Designing a minibinder against an RNase H-like domain from Elysia

A phenylalanine stands near the start of a helix on the target, beside the edge of a β-strand. The target is a reverse transcriptase/retrotransposon-derived RNase H-like domain-containing protein from Elysia, and the binder has 70 residues.

Target sequence: MNVYALAHLRLLALKSIEFLGHQVSESGSIPLPSKVRAIENFPRPHNVKGLQEFLGMINFYHRFIPHAAALLRPLYSALKKSKPHQIIGWTNDMCESFTSSKAALADATMLSHPKPGASISLTSDASDQAVGAVLEQHVDGFWQPLAFFSKQLRPPEQKYSTFDRELLALYLAIRHFITF

Starting binder: MQLVVRLRRSDEDPDVFYLTVYVYSKPPTEEEKAYYRRKLRGFGEFIRNILKAGDPNAIVLVKIILIEVN

Here is the predicted structure of the unmutated complex.
Amino acid sequence: MNVYALAHLRLLALKSIEFLGHQVSESGSIPLPSKVRAIENFPRPHNVKGLQEFLGMINFYHRFIPHAAALLRPLYSALKKSKPHQIIGWTNDMCESFTSSKAALADATMLSHPKPGASISLTSDASDQAVGAVLEQHVDGFWQPLAFFSKQLRPPEQKYSTFDRELLALYLAIRHFITF
Amino acid sequence: MQLVVRLRRSDEDPDVFYLTVYVYSKPPTEEEKAYYRRKLRGFGEFIRNILKAGDPNAIVLVKIILIEVN
């Protein structure tokens, strides 16, 4: 019995279940509320080790957060060439990133379960520092999100023209979602 | 200027895919359109090969669409 078939049987008896840090129901999945609360209550880290712990927790839910890489950039930038016990000097951008990333996870979009035969759309975009994408399916006249993808651009990629960064965004999204 | 790129299978012909570029805030010049189409044609071949999944007999056509969004 596969995970999808097991989830279907449980929906006949239960409204939702917990599975691998997610709350799963017939309507879809979201991050487990208790894990979201733990992230919301995570104190602002004093050192690099604490920041790494926060980022590891929130990155587990990356696929639920549109443009997560852009949101988290100030925090990841603070880790570059840093030692774990090094004290973090919090800038305004880092404080805003910390607060906004918690809010984005709390407002996380419910991701739909894939429906066999549904029309699929992949939409991507790029900024000067990051790319983002959403994989969607068309069901009952509406586009439902299946997963989000985002990635910070490497320094050479940041120098591409606007158009070339948009093509890169689509390429990276296709590679991410069609990995075989 | 902002660009958004979408790849979508045609509802009418399962062998056709639309590679759509949405141009926000400012319509592209004819010179810019020519440049975009050249780059997109090459990228379209990359997409076509992926969608064929290594089947040389598969029929895949990628059509390029530019859409201005005000």

Nothing here is measured in a laboratory: every structure and every outcome comes from computation.

At the start, the binder's first strand pairs with the target's strand, with backbone hydrogen bonds from Val5 to Ser124 and from Leu7 to Leu122. Binder residues Leu3, Tyr36, Lys39 and Leu40 surround that phenylalanine, Phe163, while the binder's first helix continues over target Leu167, Leu170, Tyr171 and Ile174. All substitutions are in the binder.

1. Leu3→Asp with Leu7→Lys is predicted to destabilize the complex severely. Leu3 lies against target Phe163 and Glu166, and Leu7 pairs with target Leu122, but the variant has no reliable placement. Aspartate would trade hydrophobic contact for a negative charge beside a glutamate, and lysine would bring charge to a nonpolar area. Either could be responsible.

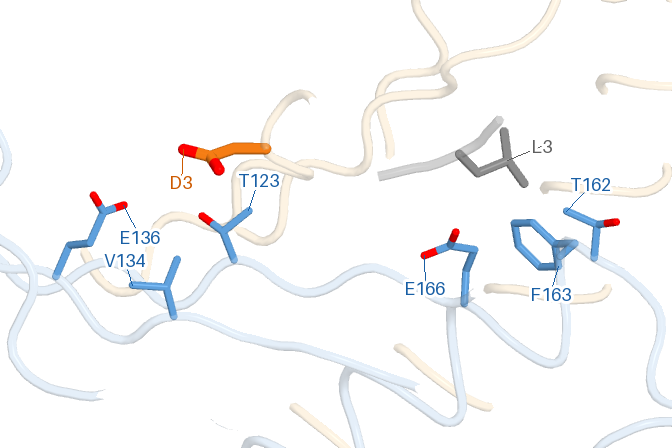
Leu3→Asp, overlaid on the earlier pose near target Thr162, Phe163 and Glu166, with the old side chain gray, the new one orange and target residues blue. In every panel, a dashed line is a polar contact in that particular model; a bond that most other predictions lack is treated as absent in the text.

2. Leu3→Ile and Val5→Ala together are predicted to stabilize the complex. Ile3 keeps target Phe163 and Glu166 and adds Thr162. Ala5 retains the Ser124 bond but leaves Leu170 for Glu166, which it touches and hydrogen-bonds through its backbone. Binder Lys39 exchanges its salt bridge with Asp164 for contact with Leu167. The strand may sit more snugly, and this pair becomes the running best.

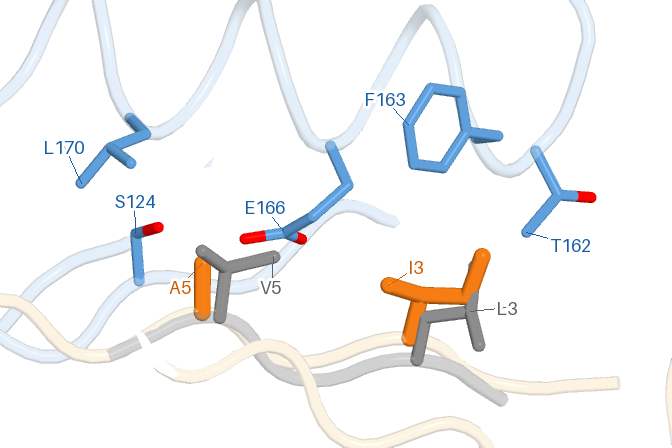
Val5→Ala and Leu3→Ile with target Ser124, Thr162, Phe163, Glu166 and Leu170.

3. Phe43→Tyr with Leu51→Ile is predicted to destabilize the complex. Phe43 rests on target Leu167, Leu170 and Tyr171. Tyrosine gains a hydrogen bond to the Leu167 backbone but loses Leu170, suggesting that a hydroxyl fits this hydrophobic patch poorly. Position 51 has no lasting target contact with either side chain.

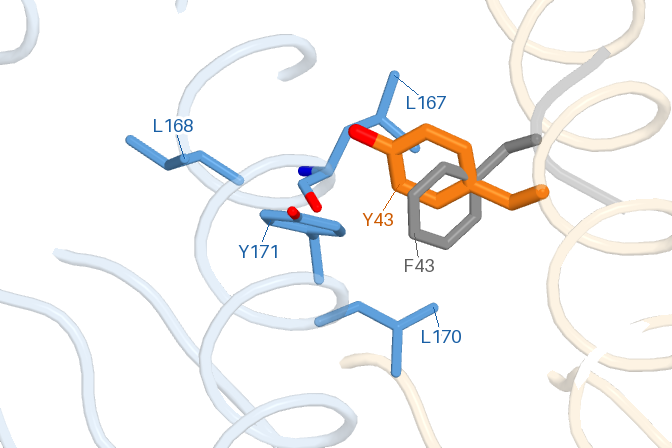
Phe43→Tyr among target Leu167, Leu170 and Tyr171.

4. With Leu7→Trp and Arg9→Glu, the prediction is a less stable complex. Leu7 pairs with target Leu122 and, in the running best, touches Ile174. Trp7 does neither, bonding instead to the Ile120 backbone, perhaps because its ring is too bulky for leucine's place. Glu9 loses only a faint contact with Ile120.

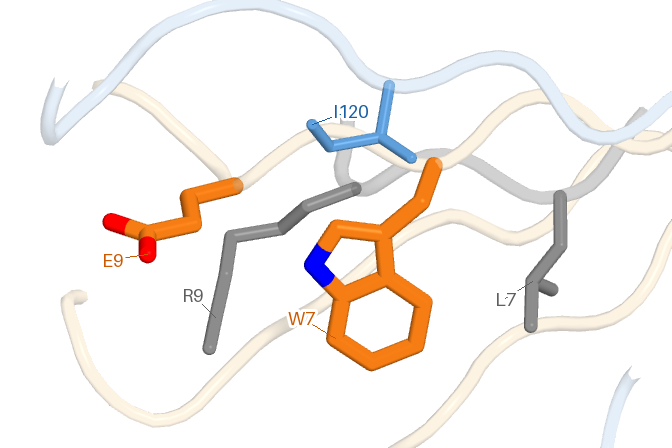
Leu7→Trp and Arg9→Glu near target Ile120, with the old binder overlaid on the new pose.

5. Leu7→Phe plus Leu51→Gly is predicted to destabilize the complex greatly. No dependable pose remains in which to look for Leu7's contacts with target Leu122 and Ile174. An aromatic ring may again crowd the site, but glycine could also weaken the binder's helix without ever touching the target.

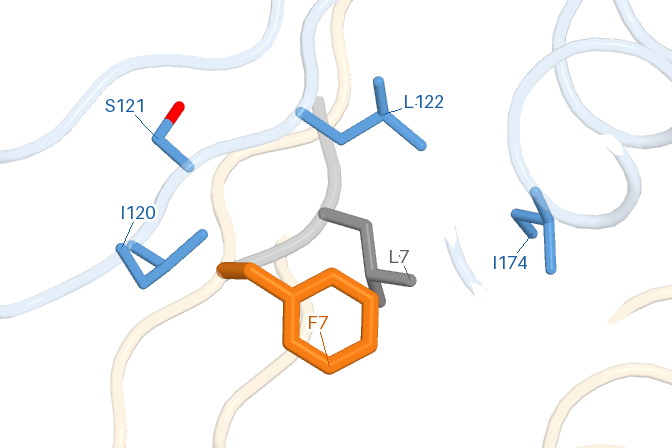
Leu7→Phe overlaid on the earlier pose near target Ile120, Leu122 and Ile174.

6. Val4→Ile with Phe43→Tyr lowers the predicted stability of the complex. Ile4, like valine, only grazes target Thr123, Ser124, Asp125 and Glu166. Tyr43 keeps Leu167 but loses both Leu170 and Tyr171. As in trial 3, binder Arg6 also leaves target Trp143. The repetition points toward the tyrosine, although it is never tested alone.

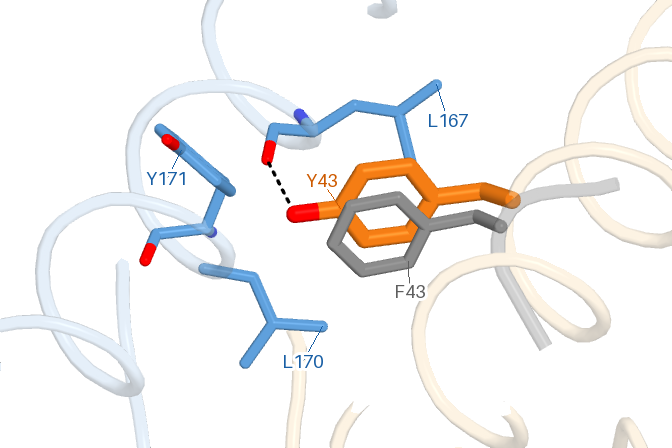
Phe43→Tyr beside target Leu167, Leu170 and Tyr171.

7. A large destabilization is predicted for Lys39→Tyr with Leu51→Glu. Lys39 lies along target Phe163 and Leu167, whereas the variant cannot be placed with confidence. A rigid ring may fit badly where a flexible chain does well, or glutamate at position 51, which has no steady target contact to lose, may disturb the binder's fold.

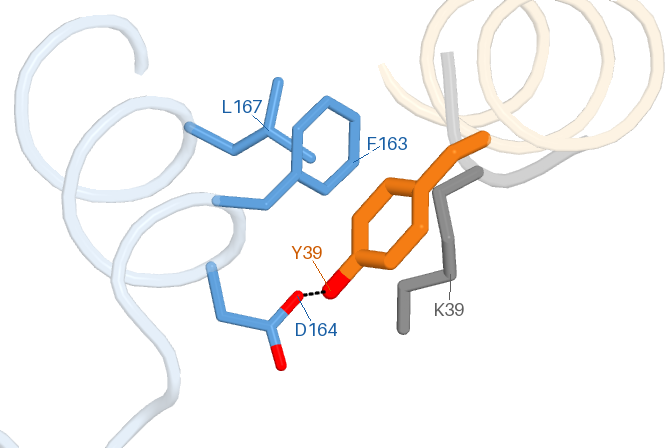
Lys39→Tyr near target Phe163, Asp164 and Leu167.

8. Val4→Leu and Tyr35→His are predicted to destabilize the complex. Leu4 makes a firmer contact with target Asp125 than valine does, but His35 gives up tyrosine's contact with Phe163. Binder Lys39 regains its Asp164 salt bridge while leaving Leu167, and Ala5 no longer rests on Glu166. The salt bridge apparently does not repay the lost packing.

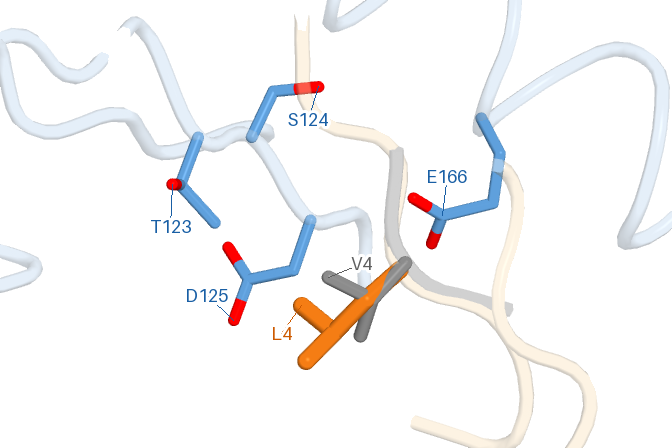
Val4→Leu beside target Thr123, Ser124, Asp125 and Glu166.

9. For Val4→Phe with Arg6→Ala, the complex is predicted to be far less stable. Arg6 hydrogen-bonds to target Ser121 and leans on Trp143, neither of which a methyl group is likely to reach. Phenylalanine adds bulk where valine only brushes the target. Without a trustworthy pose, both explanations remain conjecture.

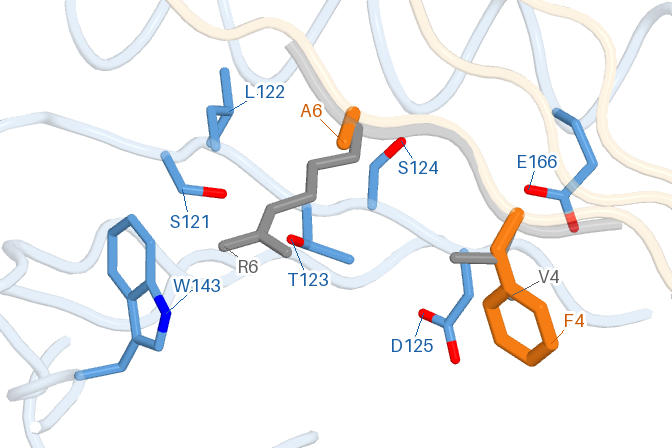
Arg6→Ala and Val4→Phe near target Ser121, Thr123, Asp125 and Trp143.

10. Arg9→Ile with Leu51→Met is predicted to destabilize the complex. The binder shifts: position 9 trades a faint contact with target Ile120 for one with target Arg10, and Met51 meets target Leu6. Binder Ala5 and Phe43 gain Leu170 and Ile174 respectively, while Met1 loses Thr162. These contacts do not clearly explain the decline.

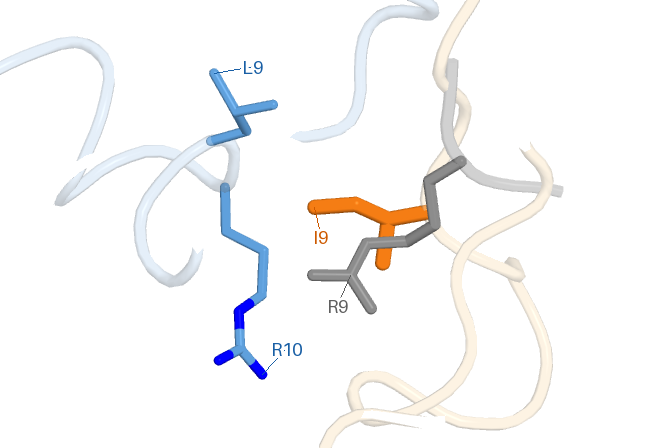
Arg9→Ile near target Leu9 and Arg10, with the old binder overlaid on the new pose.

11. Ala5→His together with Tyr36→Leu is predicted to destabilize the complex sharply. Ala5 sits close to target Ser124 and Glu166, and Tyr36 covers Phe163, but the variant finds no convincing pose. A polar ring may be hard to bury at position 5, though the change beside Phe163 could contribute.

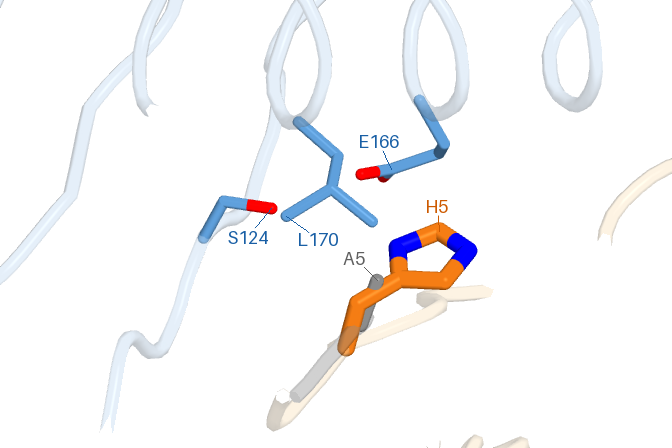
Ala5→His near target Ser124, Glu166 and Leu170.

12. Ala5→Leu with Lys26→Leu is predicted to stabilize the complex greatly. The strand pairing slides by two residues: position 5 now bonds to target Leu122, Ile3 takes over Ser124, and Leu7 moves to Ile120. Leu5 nestles against Leu122 and Leu170, a natural match for a hydrophobic side chain. Binder Met1 gains Phe163 and Glu166, and Gln2 gains Thr123. Loop position 26 has no steady target contact, though an indirect role is possible. Both substitutions enter the running best.

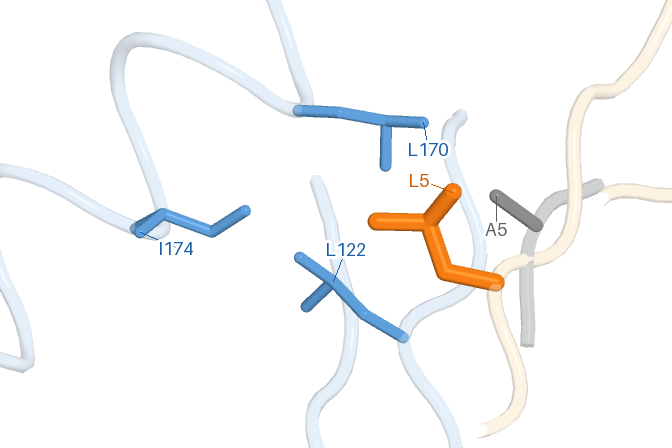
Ala5→Leu with target Leu122, Leu170 and Ile174, the old binder overlaid on the new pose.

13. Leu5→Ala with Asp55→Asn brings a large predicted destabilization. The strand slips back, with Ala5 on target Ser124 and Leu7 on Leu122, and the new contacts of Met1 and Gln2 disappear. Loop position 55 stays clear of the target. The loss seems to follow the return to the earlier alignment.

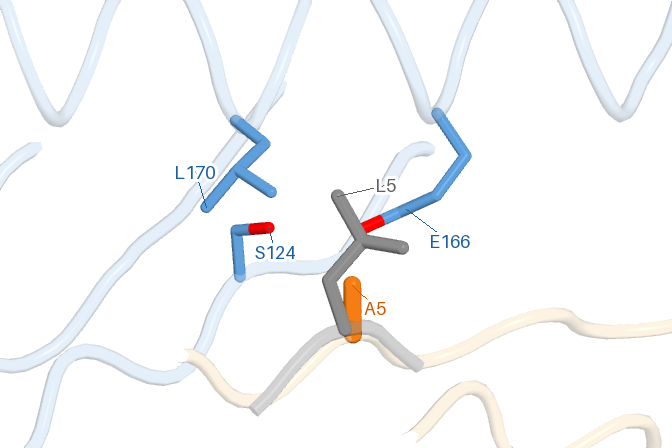
Leu5→Ala near target Ser124, Glu166 and Leu170, with the old binder overlaid on the new pose.

14. Thr29→Ser with Tyr36→Arg leaves the predicted stability essentially unchanged. Arg36 lies on target Phe163 as tyrosine does, plausibly because its long chain and flat guanidinium group can also cover a ring. Loop position 29 makes no lasting target contact in either form. The running best stays as it is.

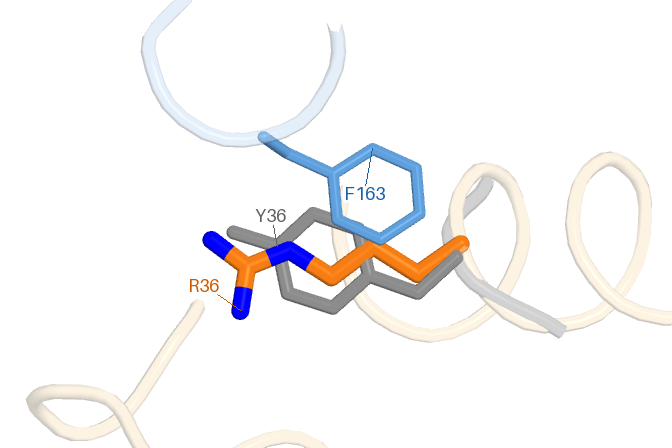
Tyr36→Arg against target Phe163.

15. Leu5→Ala with Tyr36→Arg is predicted to be about neutral for the complex. Ala5 loses leucine's packing on target Leu122 and Leu170, but this time keeps the backbone bond to Leu122. Arg36 still covers Phe163, and binder Arg6 and Phe43 gain hydrogen bonds to Ser121 and Tyr171 respectively. Set beside trial 13, this suggests that the alignment matters more than leucine itself.

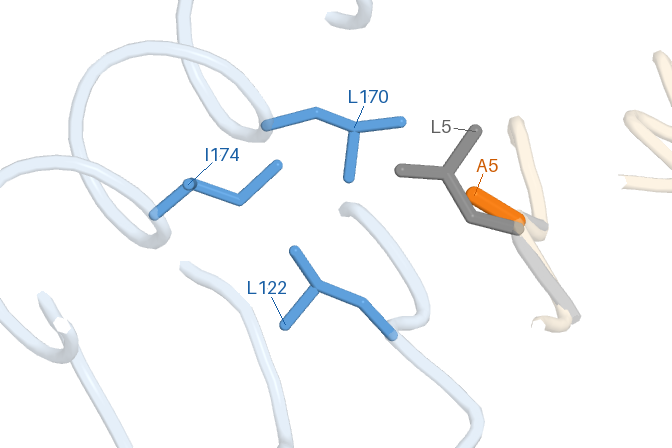
Leu5→Ala near target Leu122, Leu170 and Ile174.

16. Arg9→Gln with Tyr36→Arg makes little difference to the predicted stability. Arg9 has no steady contact in the running best, and Gln9 merely grazes target Gly117. Arg36 again keeps Phe163, while binder Arg8 leaves Ser119, apparently at little cost.

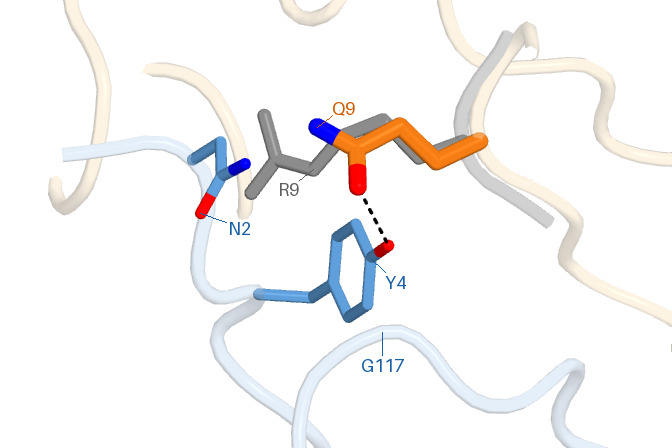
Arg9→Gln near target Asn2, Tyr4 and Gly117.

The best design overall comes from trial 12. It differs from the start by Leu3→Ile, Val5→Leu and Lys26→Leu, and is predicted, with a confidently modelled interface, to form a far more stable complex.

Final binder: MQIVLRLRRSDEDPDVFYLTVYVYSLPPTEEEKAYYRRKLRGFGEFIRNILKAGDPNAIVLVKIILIEVN

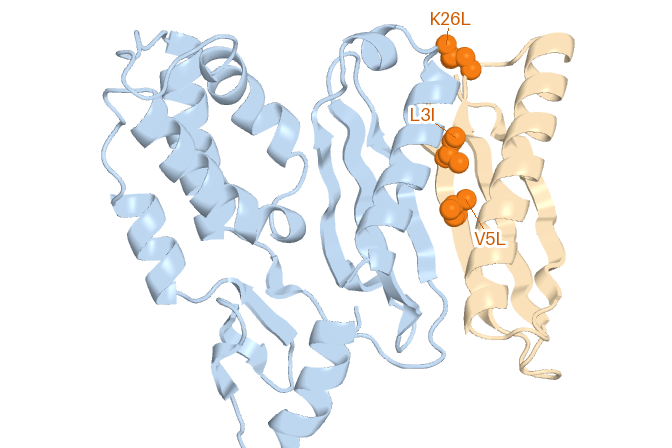
The final complex, with the target pale blue, the binder pale orange and the side chains that differ from the start as orange spheres.

For this target, the predictions favor a binder strand whose positions 3, 5 and 7 pair with target Ser124, Leu122 and Ile120. Aliphatic side chains suit these positions: Ile3 reaches Phe163, Glu166, Leu167 and Leu170, and Leu5 covers Leu122 and Leu170, although alanine can serve at 5 when the alignment holds. Binder Arg6 lies over target Ser121 and Trp143.

They also favor a well-covered target helix. Binder Met1, Tyr35, Tyr36, Lys39 and Leu40 join Ile3 around Phe163, with arginine acceptable at 36. Hydrophobic Phe43, Phe46 and Ile50 cover the stretch from target Leu167 to Ile178.

The predictions discourage charge at binder positions 3 and 7, histidine at 5 or 35, aromatic rings at 7 or 39, tyrosine at 43, enlarging Val4, shortening Arg6 and replacing Leu51. Each warning comes from paired substitutions, so none is established for one residue alone.